Shaping an antibody Fv against an ArsR family transcriptional regulator

The starting design is an antibody Fv that sits across helices and strands of an ArsR family transcriptional regulator. Every judgment of binding here rests on how an interface scores in a predicted structure, so structures and outcomes alike are computed, not measured.

Target: MENKCNCPEELVEGYARKLKVCGHPLRLKMLCLIERQDCCVSELWQCLDQPQPVISQHLAVLKDKGIVDSATEGNKRIYRIVDPFVQNIIAGFDGILPEKSSQ

Starting design: VH: EVQLVESGGGLVQPGGSLRLSCAASGFDLSYYFIHWVRQSPGKGLEWVARIKKSGSSERYADSVKGRFTISADTSKNTAYLQMNSLRAEDTAIYYCSREGRYSGRGFEYWGQGTLVTVSS VL: DIQMTQSPILLSASVGDRVTITCRASQDIHNFLAWYQQRTNGSPRLLIYSASKLASGVPSRFSGSRSGTDFTLTISSLQPEDIADYYCQQDFFTRSTFGAGTKVEIK

Computed backbone of the complex, before any changes:
Amino acid sequence: MENKCNCPEELVEGYARKLKVCGHPLRLKMLCLIERQDCCVSELWQCLDQPQPVISQHLAVLKDKGIVDSATEGNKRIYRIVDPFVQNIIAGFDGILPEKSSQ
Amino acid sequence: EVQLVESGGGLVQPGGSLRLSCAASGFDLSYYFIHWVRQSPGKGLEWVARIKKSGSSERYADSVKGRFTISADTSKNTAYLQMNSLRAEDTAIYYCSREGRYSGRGFEYWGQGTLVTVSS
Amino acid sequence: DIQMTQSPILLSASVGDRVTITCRASQDIHNFLAWYQQRTNGSPRLLIYSASKLASGVPSRFSGSRSGTDFTLTISSLQPEDIADYYCQQDFFTRSTFGAGTKVEIK
């Protein structure tokens, strides 16, 4: 079952690195908020009840790994998930996470 | 099942006002971005405005900013476009559309459109 | 705003032809590009989202691709029902823009 069942090692390594980055509980919450809202740094830290420097550090990790990108709109910095693999991961929560009115 | 129905179009003089409605059915409007997109006769599509009921989510095209206001009433499952200080170049068919639950995933549902004519 | 340069403006082809329509974004929009079909007197219909993902109910002869800031819609075998206008749309951040459109005709 070599070629048909074998996952390319380079692809698996890349996905594994992205999963490891997303696997931090705070970063995962941030990714869910970014995907569902127009979020700036102040909105994330207030929503997650975390110090601004902590949120900024995690955003820098996500941006350095190419998972998110940002743009300035007025006096706010808006983030978006730009990695297709991570987009699929976060979209996979849509039918799993408990949200009373999401049905 | 999912439907969007626009209404409120008509003939109006320059400088006048109209309010368009987008009645949604088959889904809860509060969880989705709702957009207004217009199309002038013989021209392409132009994005106008969007709203999602949470936070500071209203956005406008530069061509309408300051004149148009998008809003939503979740109790009526309806979005609105208040159009003030109308100009001849605002003449168009106005569509409302629904983006998927996650932004950037395309506008999957569109209404039939409502015609706004701004003419003396 | 991000400009979307769409070409050609008019495309005439025969039934069965492979046709391509292109859009170029004025800056990096990653995969935040959608393609729409609009038939005469109809509302726009989503064909492709996230640059390359086929929307529900869209025939598999439609496909999308991305190379940097260049995006392509391909119809592998043009059918008579594909006579329509086609638009690309960027929706990267908060203000979306559309390409100018491509009219597709059967010659």

Numbering is sequential along each chain. Binder residues carry VH or VL, and unprefixed residues are the target's. CDR-H3 lies against Glu35, Arg36 and Ala91 on the helices, while CDR-L1 and CDR-L3 cover the strands around Asp69, Glu73 and Arg80. Each design is built on the running best and compared with it.

The first design combines VH R105W and VL F92Y. VH Arg105 forms a salt bridge with Glu35, and VL Phe92 rests against Asp69. Predicted binding is about the same, so neither swap is kept. The tryptophan only grazes Ala91, while the tyrosine hydrogen-bonds to Asp69 and, through its backbone, to Arg80. VL His30 loses its own bond to Asp69, so gains and losses may cancel.

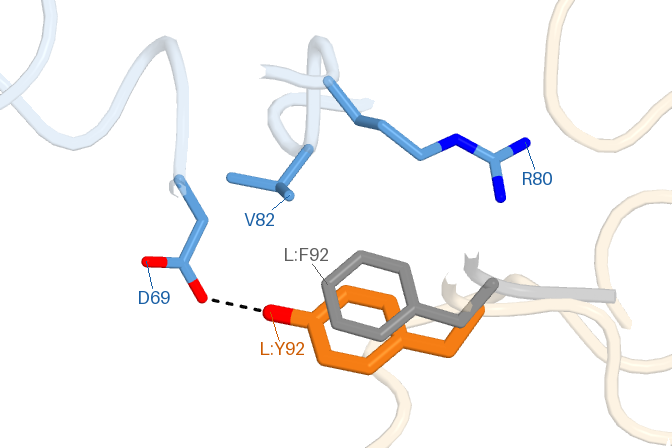
VL F92Y, with the old side chain gray, the new one orange, and target Asp69, Arg80 and Val82 blue. These views use one predicted model apiece and draw its polar contacts as dashes; the discussion ignores those that don't recur across predictions.

Next come VH R59Y and VL H30E. VH Arg59 pairs with Glu73, and VL His30 hydrogen-bonds to Asp69 and touches Val82. The pair is predicted to weaken binding greatly, and no reliable pose emerges. Repulsion between the new glutamate and Asp69 is a plausible cause, though the lost arginine could contribute.

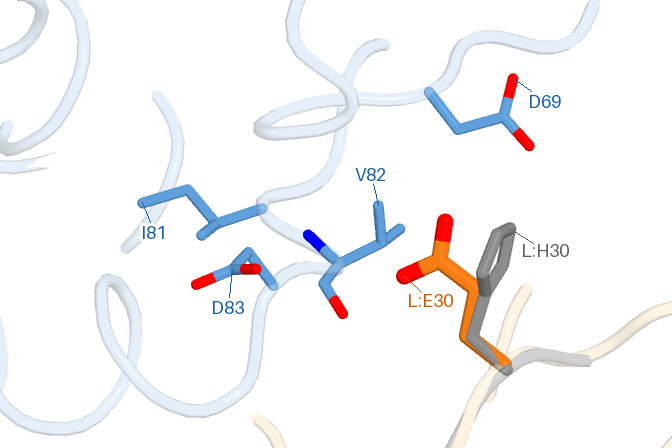
VL H30E, laid onto the earlier pose, near target Asp69, Val82 and Asp83.

VH S103E and VH R105L both alter CDR-H3, where the serine hydrogen-bonds to Arg80 and the arginine pairs with Glu35. This design is computed to be strongly unfavorable. Its placement is uncertain, but removing a positive charge and adding a negative one probably suits the neighborhood of Glu35 poorly.

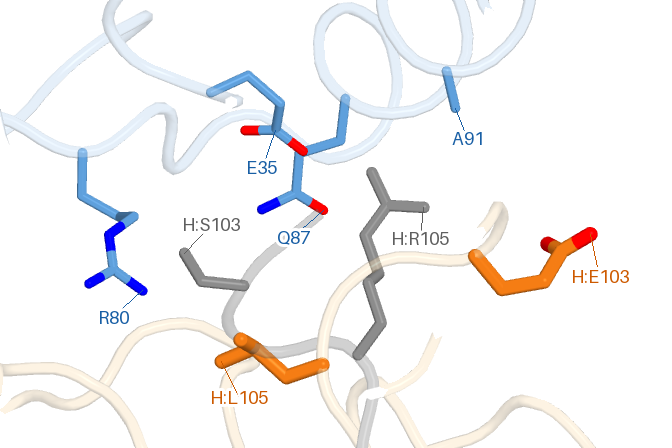
VH S103E and VH R105L, laid onto the earlier pose, near target Glu35, Arg80 and Ala91.

VH R101T replaces an arginine that bridges to Asp94 and Glu99 while lying near the like charge of Arg36. With it, VL N31L replaces an asparagine bonded to Gln87. The swaps are expected to hurt badly, and the complex cannot be modelled with confidence. Threonine cannot form salt bridges and the leucine side chain cannot hydrogen-bond, so either loss may matter.

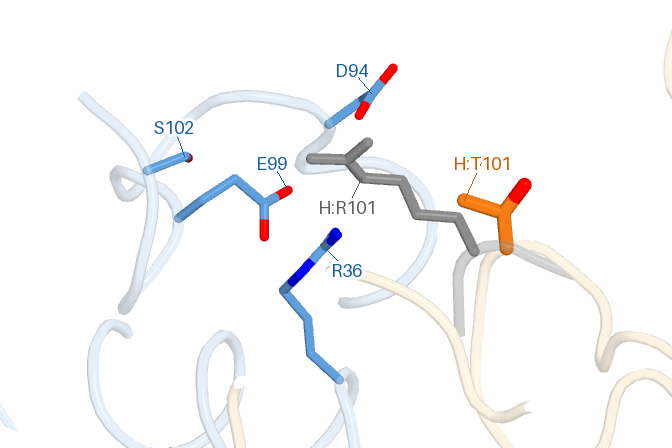
VH R101T with target Arg36, Asp94 and Glu99.

VL H30Q and VL F92R change the histidine that bonds to Asp69 and the phenylalanine that leans on it. The result is predicted to bind far worse. An arginine near an aspartate looks attractive, but there is no dependable pose to show them pairing. The two rings may provide a fit that flexible side chains lack.

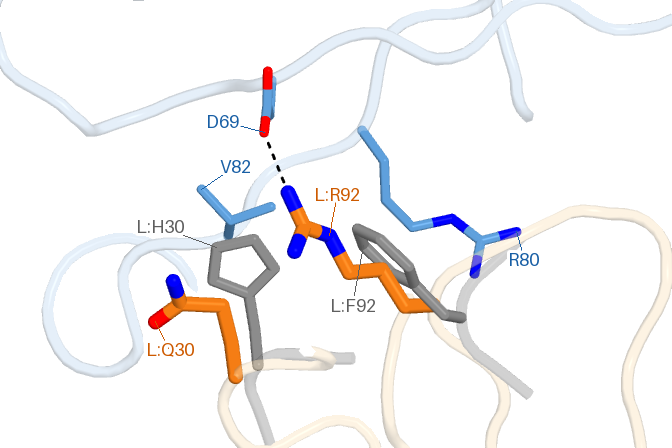
VL F92R and VL H30Q with target Asp69, Arg80 and Val82.

Another design pairs VH F33Y with VL F32T. VH Phe33 just brushes Asp38, whereas VL Phe32 lies against Arg80 and Val82. The combination is predicted to be very damaging and leaves the binding mode unresolved. Threonine is probably too small to cover the same surface, although its effect is not isolated.

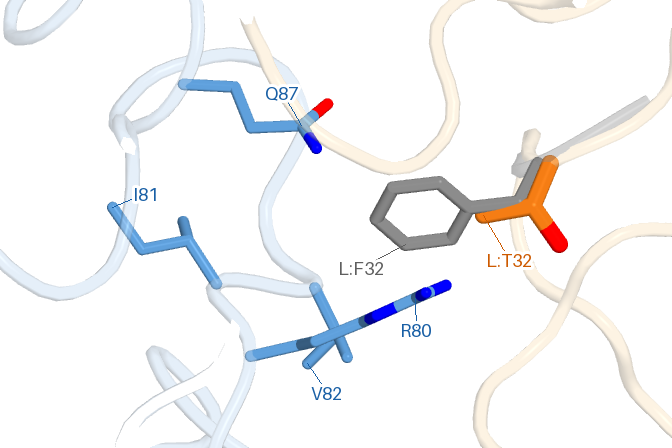
VL F32T with target Arg80, Ile81 and Val82.

The single swap VH S57N changes a CDR-H2 serine that has no stable target contact. It is computed to be neutral and is dropped. The asparagine reaches the backbone of Gln37, and the salt bridge to Asp38 passes from VH Arg50 to VH Lys52. An added hydrogen bond need not help, perhaps because it only replaces one to water.

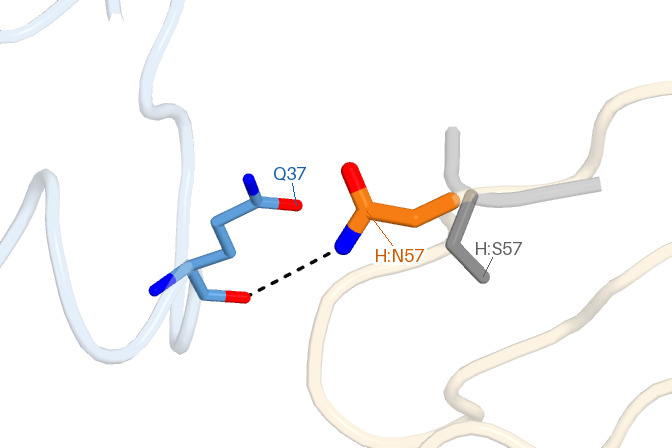
VH S57N beside target Gln37.

In VH D28E with VL F32M, the old aspartate skims Ser101 and the old phenylalanine covers Arg80 and Val82. Predicted binding weakens sharply, with no trustworthy pose. Methionine is hydrophobic but not flat, so this result and the threonine one suggest that VL position 32 needs a ring. Both, however, involve a second swap.

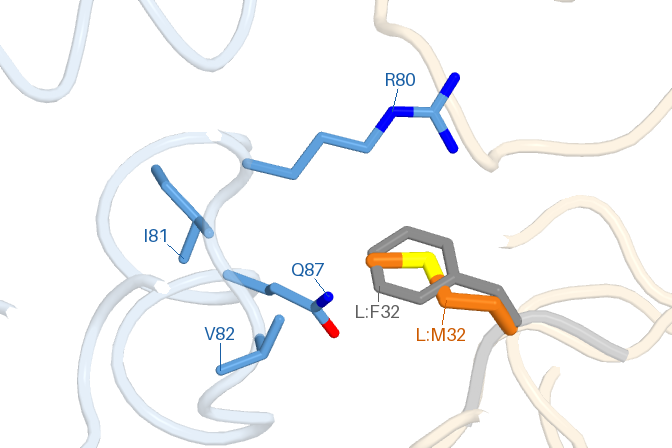
VL F32M with target Arg80, Ile81 and Val82.

VL N31I and VL D91N alter the asparagine bonded to Gln87 and an aspartate whose backbone bonds to Arg80. Together they are computed to be highly unfavorable, and the Fv finds no settled position. A hydrophobic side chain again removes the polar partner of Gln87, a likely cost, while the aspartate may help shape CDR-L3.

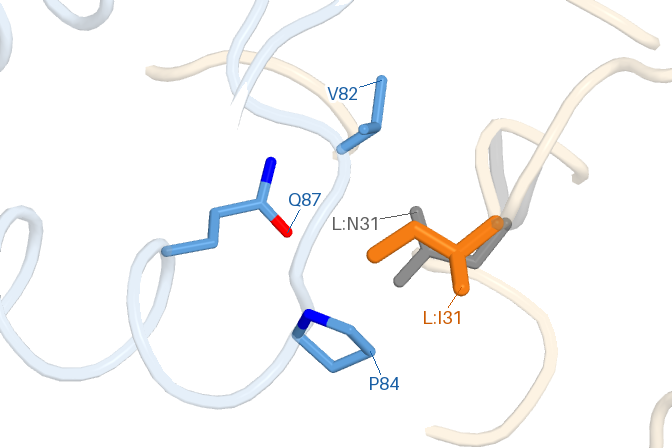
VL N31I with target Val82, Pro84 and Gln87.

VH Y102H and VL F32Y each exchange one ring for another. VH Tyr102 lies against Glu35, Arg36, Ala91 and Asp94, and VL Phe32 against Arg80 and Val82. This design is predicted to bind better and becomes the running best. The histidine hydrogen-bonds to Glu35 and Asp94, and the new tyrosine stays on Arg80 while bonding to the backbone of Ile81, although VH Arg101 loses its bridge to Asp94. Adding polar bonds while keeping ring packing probably explains the gain, which cannot be assigned to either swap alone.

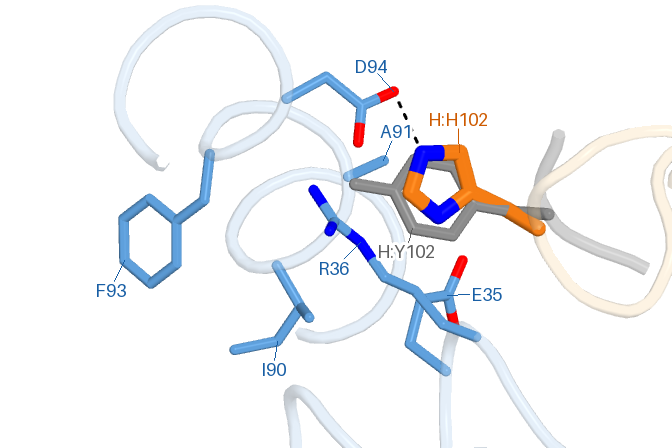
VH Y102H with target Glu35, Arg36, Ala91 and Asp94.

On that background, VL Y32W enlarges the ring at Arg80 and Ile81, and VL T94S trims a threonine that bonds to Glu73 and touches Ile78. These swaps are expected to hurt severely. Without a credible pose the cause is open: tryptophan lacks the hydroxyl and may be too bulky, and serine lacks a methyl group for packing.

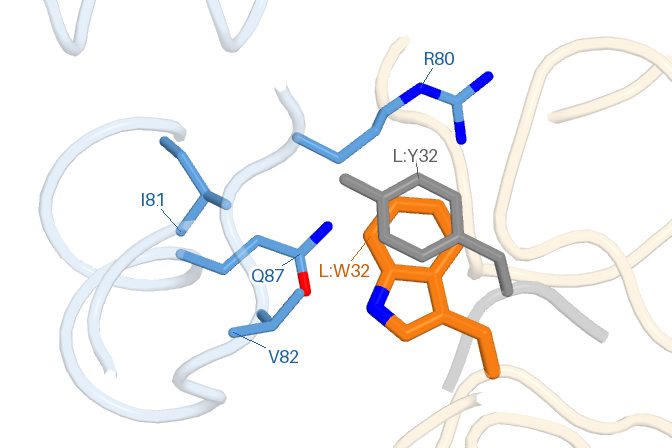
VL Y32W with target Arg80, Ile81 and Val82.

VH R101M and VL R95H remove two arginines, the first paired with Glu99 near Arg36, the second only lightly touching Glu73. The design is predicted to bind worse. Methionine makes glancing contact with Glu35, Arg36 and Glu99, and the histidine remains marginal. Losing the salt bridge seems to outweigh any relief of repulsion from Arg36.

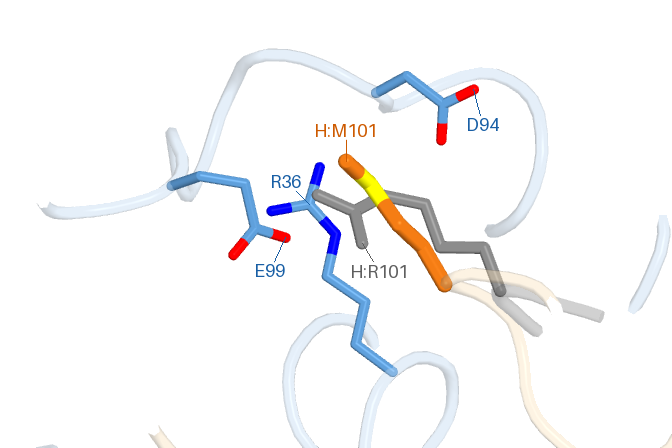
VH R101M with target Arg36, Asp94 and Glu99.

VH F33M and VH R59L replace a phenylalanine now resting on Asp38 and an arginine that pairs with Glu73 close to Lys76. They are predicted to be tolerated, with no clear gain, and are not kept. Methionine grazes Gln37, and leucine makes no lasting contact. This salt bridge appears dispensable, possibly because repulsion from Lys76 offsets it.

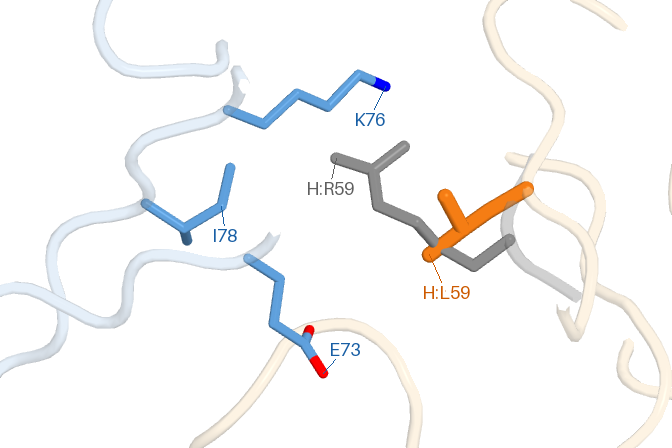
VH R59L with target Glu73, Lys76 and Ile78.

Now consider VH Y31F with VL D91Y. VH Tyr31 has no consistent contact in the running best, and VL Asp91 bonds to Arg80 through its backbone. The pair is computed to be unfavorable. The phenylalanine meets Glu99 and the bond to Arg80 survives, so the direct contacts do not explain the decline. It may be indirect, since VH Arg50 loses its bridge to Asp38 and VH Ser103 bonds differently to Glu35.

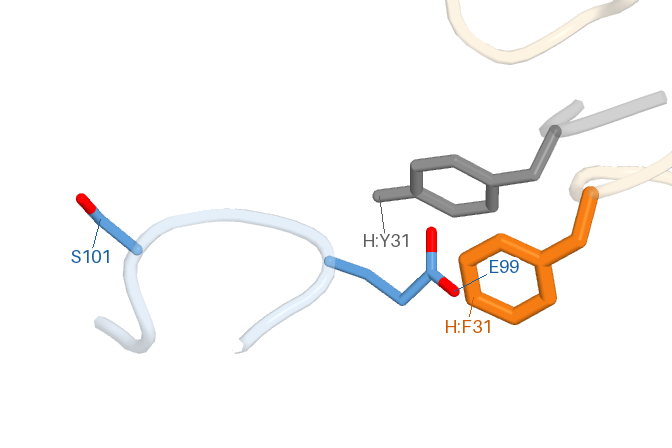
VH Y31F with target Glu99 and Ser101.

VL D91A and VL F93Q change that same aspartate at Arg80 and a phenylalanine lying on Ala71. They are predicted to weaken binding drastically, and no convincing pose remains. Glutamine may be too polar for this patch. Alanine could keep a backbone bond, but a third poor result involving VL Asp91 suggests that its side chain matters too.

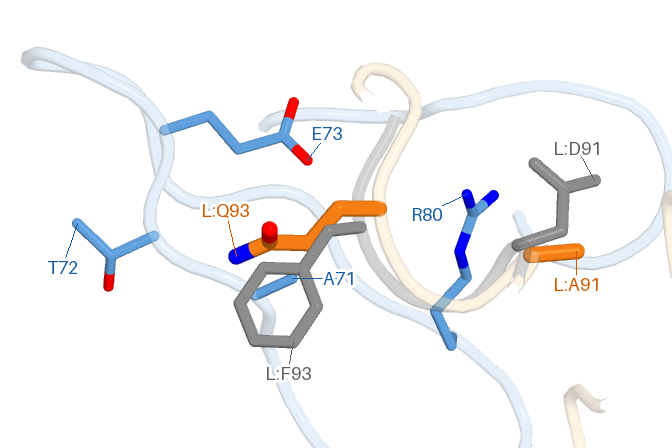
VL F93Q and VL D91A, laid onto the earlier pose, near target Ala71, Glu73 and Arg80.

VH R101G removes the side chain paired with Glu99, while VL T94S again shortens the threonine at Glu73 and Ile78. This design is predicted to bind much worse. Glycine scarcely reaches Arg36, and serine keeps the hydrogen bonds to Glu73 but loses the packing. The missing salt bridge, a looser CDR-H3 and the absent methyl could all contribute.

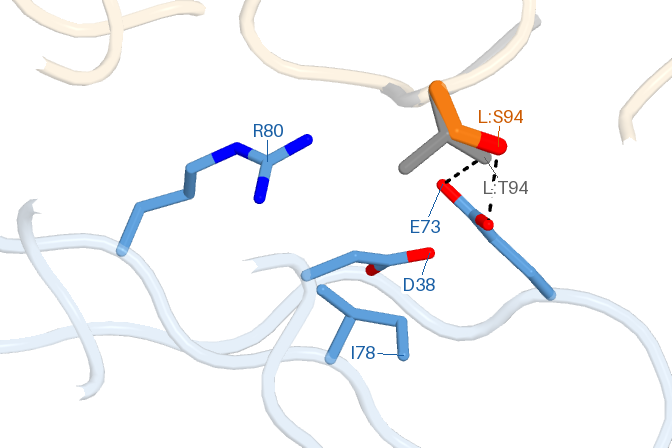
VL T94S with target Glu73, Ile78 and Arg80.

VH G55V changes a CDR-H2 glycine in faint contact with Glu43. The swap is predicted to be advantageous and joins the running best. Valine only brushes Gln37, and VH Phe33 no longer rests on Asp38, so the contacts offer no explanation. A branched residue might restrict the loop in a useful way.

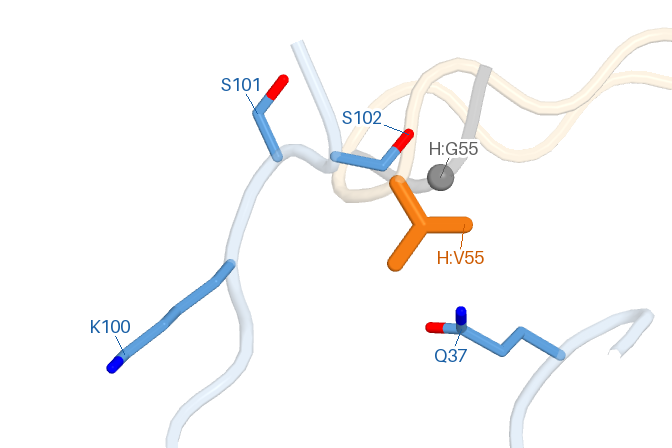
VH G55V, with the old binder laid onto the new pose, near target Gln37, Lys100 and Ser101.

VH G26M and VL F93L replace a glycine with no regular target contact and the phenylalanine that now touches Ala71 and Glu73. The pair is predicted to strengthen binding, and both swaps are kept. Methionine makes no steady contact either, leucine rests on Glu73, and VL Asp28 comes near the like charge of Asp69. A smaller hydrophobic residue may seat CDR-L3 better, but the contacts do not settle the cause or the credit.

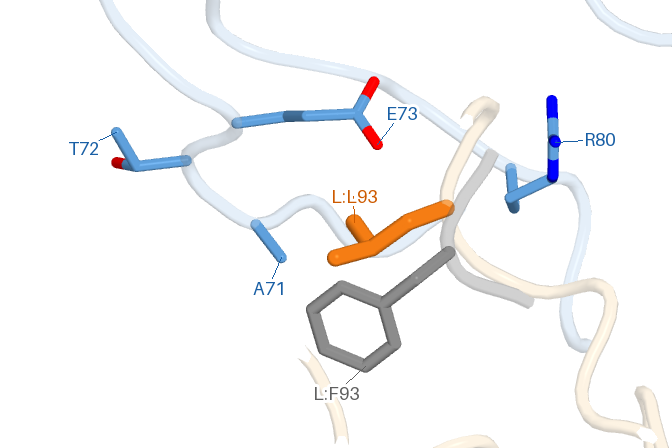
VL F93L with target Ala71, Thr72 and Glu73.

This design is the overall best. It carries VH G26M, VH G55V, VH Y102H, VL F32Y and VL F93L, has a confidently modelled interface, and is predicted to bind far better than the start.

Final design: VH: EVQLVESGGGLVQPGGSLRLSCAASMFDLSYYFIHWVRQSPGKGLEWVARIKKSVSSERYADSVKGRFTISADTSKNTAYLQMNSLRAEDTAIYYCSREGRHSGRGFEYWGQGTLVTVSS VL: DIQMTQSPILLSASVGDRVTITCRASQDIHNYLAWYQQRTNGSPRLLIYSASKLASGVPSRFSGSRSGTDFTLTISSLQPEDIADYYCQQDFLTRSTFGAGTKVEIK

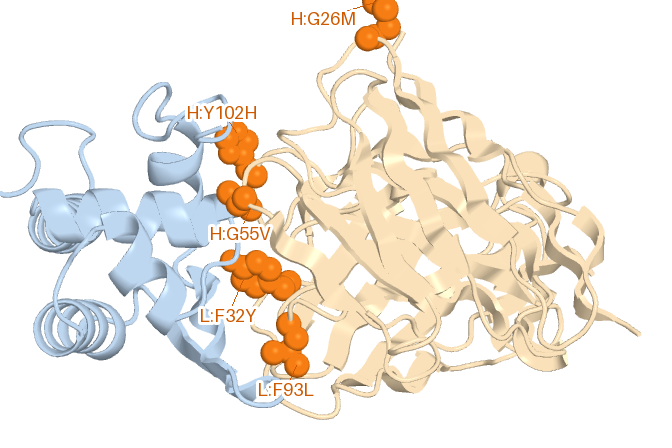
The whole final complex, with the target pale blue, the binder pale orange and side chains that differ from the start as orange spheres.

Against this target, the predictions favor rings that both pack and hydrogen-bond: histidine at VH 102 against Glu35 and Ala91, and tyrosine at VL 32 against Arg80 and the Ile81 backbone. Around them, they favor keeping VH Arg101 for Glu99, the small VH Ser103 beside Glu35, VL His30 for Asp69 and VL Asn31 for Gln87. Along the strands, they favor VL Asp91, an aromatic residue at VL 92, leucine at VL 93, and VL Thr94 for Glu73 and Ile78. At the edge, valine at VH 55 is expected to help, while the arginines at VH 59 and VH 105 appear replaceable in some combinations.

The predictions argue against new acidic residues near Asp69 or Glu35, hydrophobic residues at VL 31, a nonaromatic or oversized residue at VL 32, and loss of the charge at VH 101. Because these warnings come from paired swaps, each remains an inference about the individual position.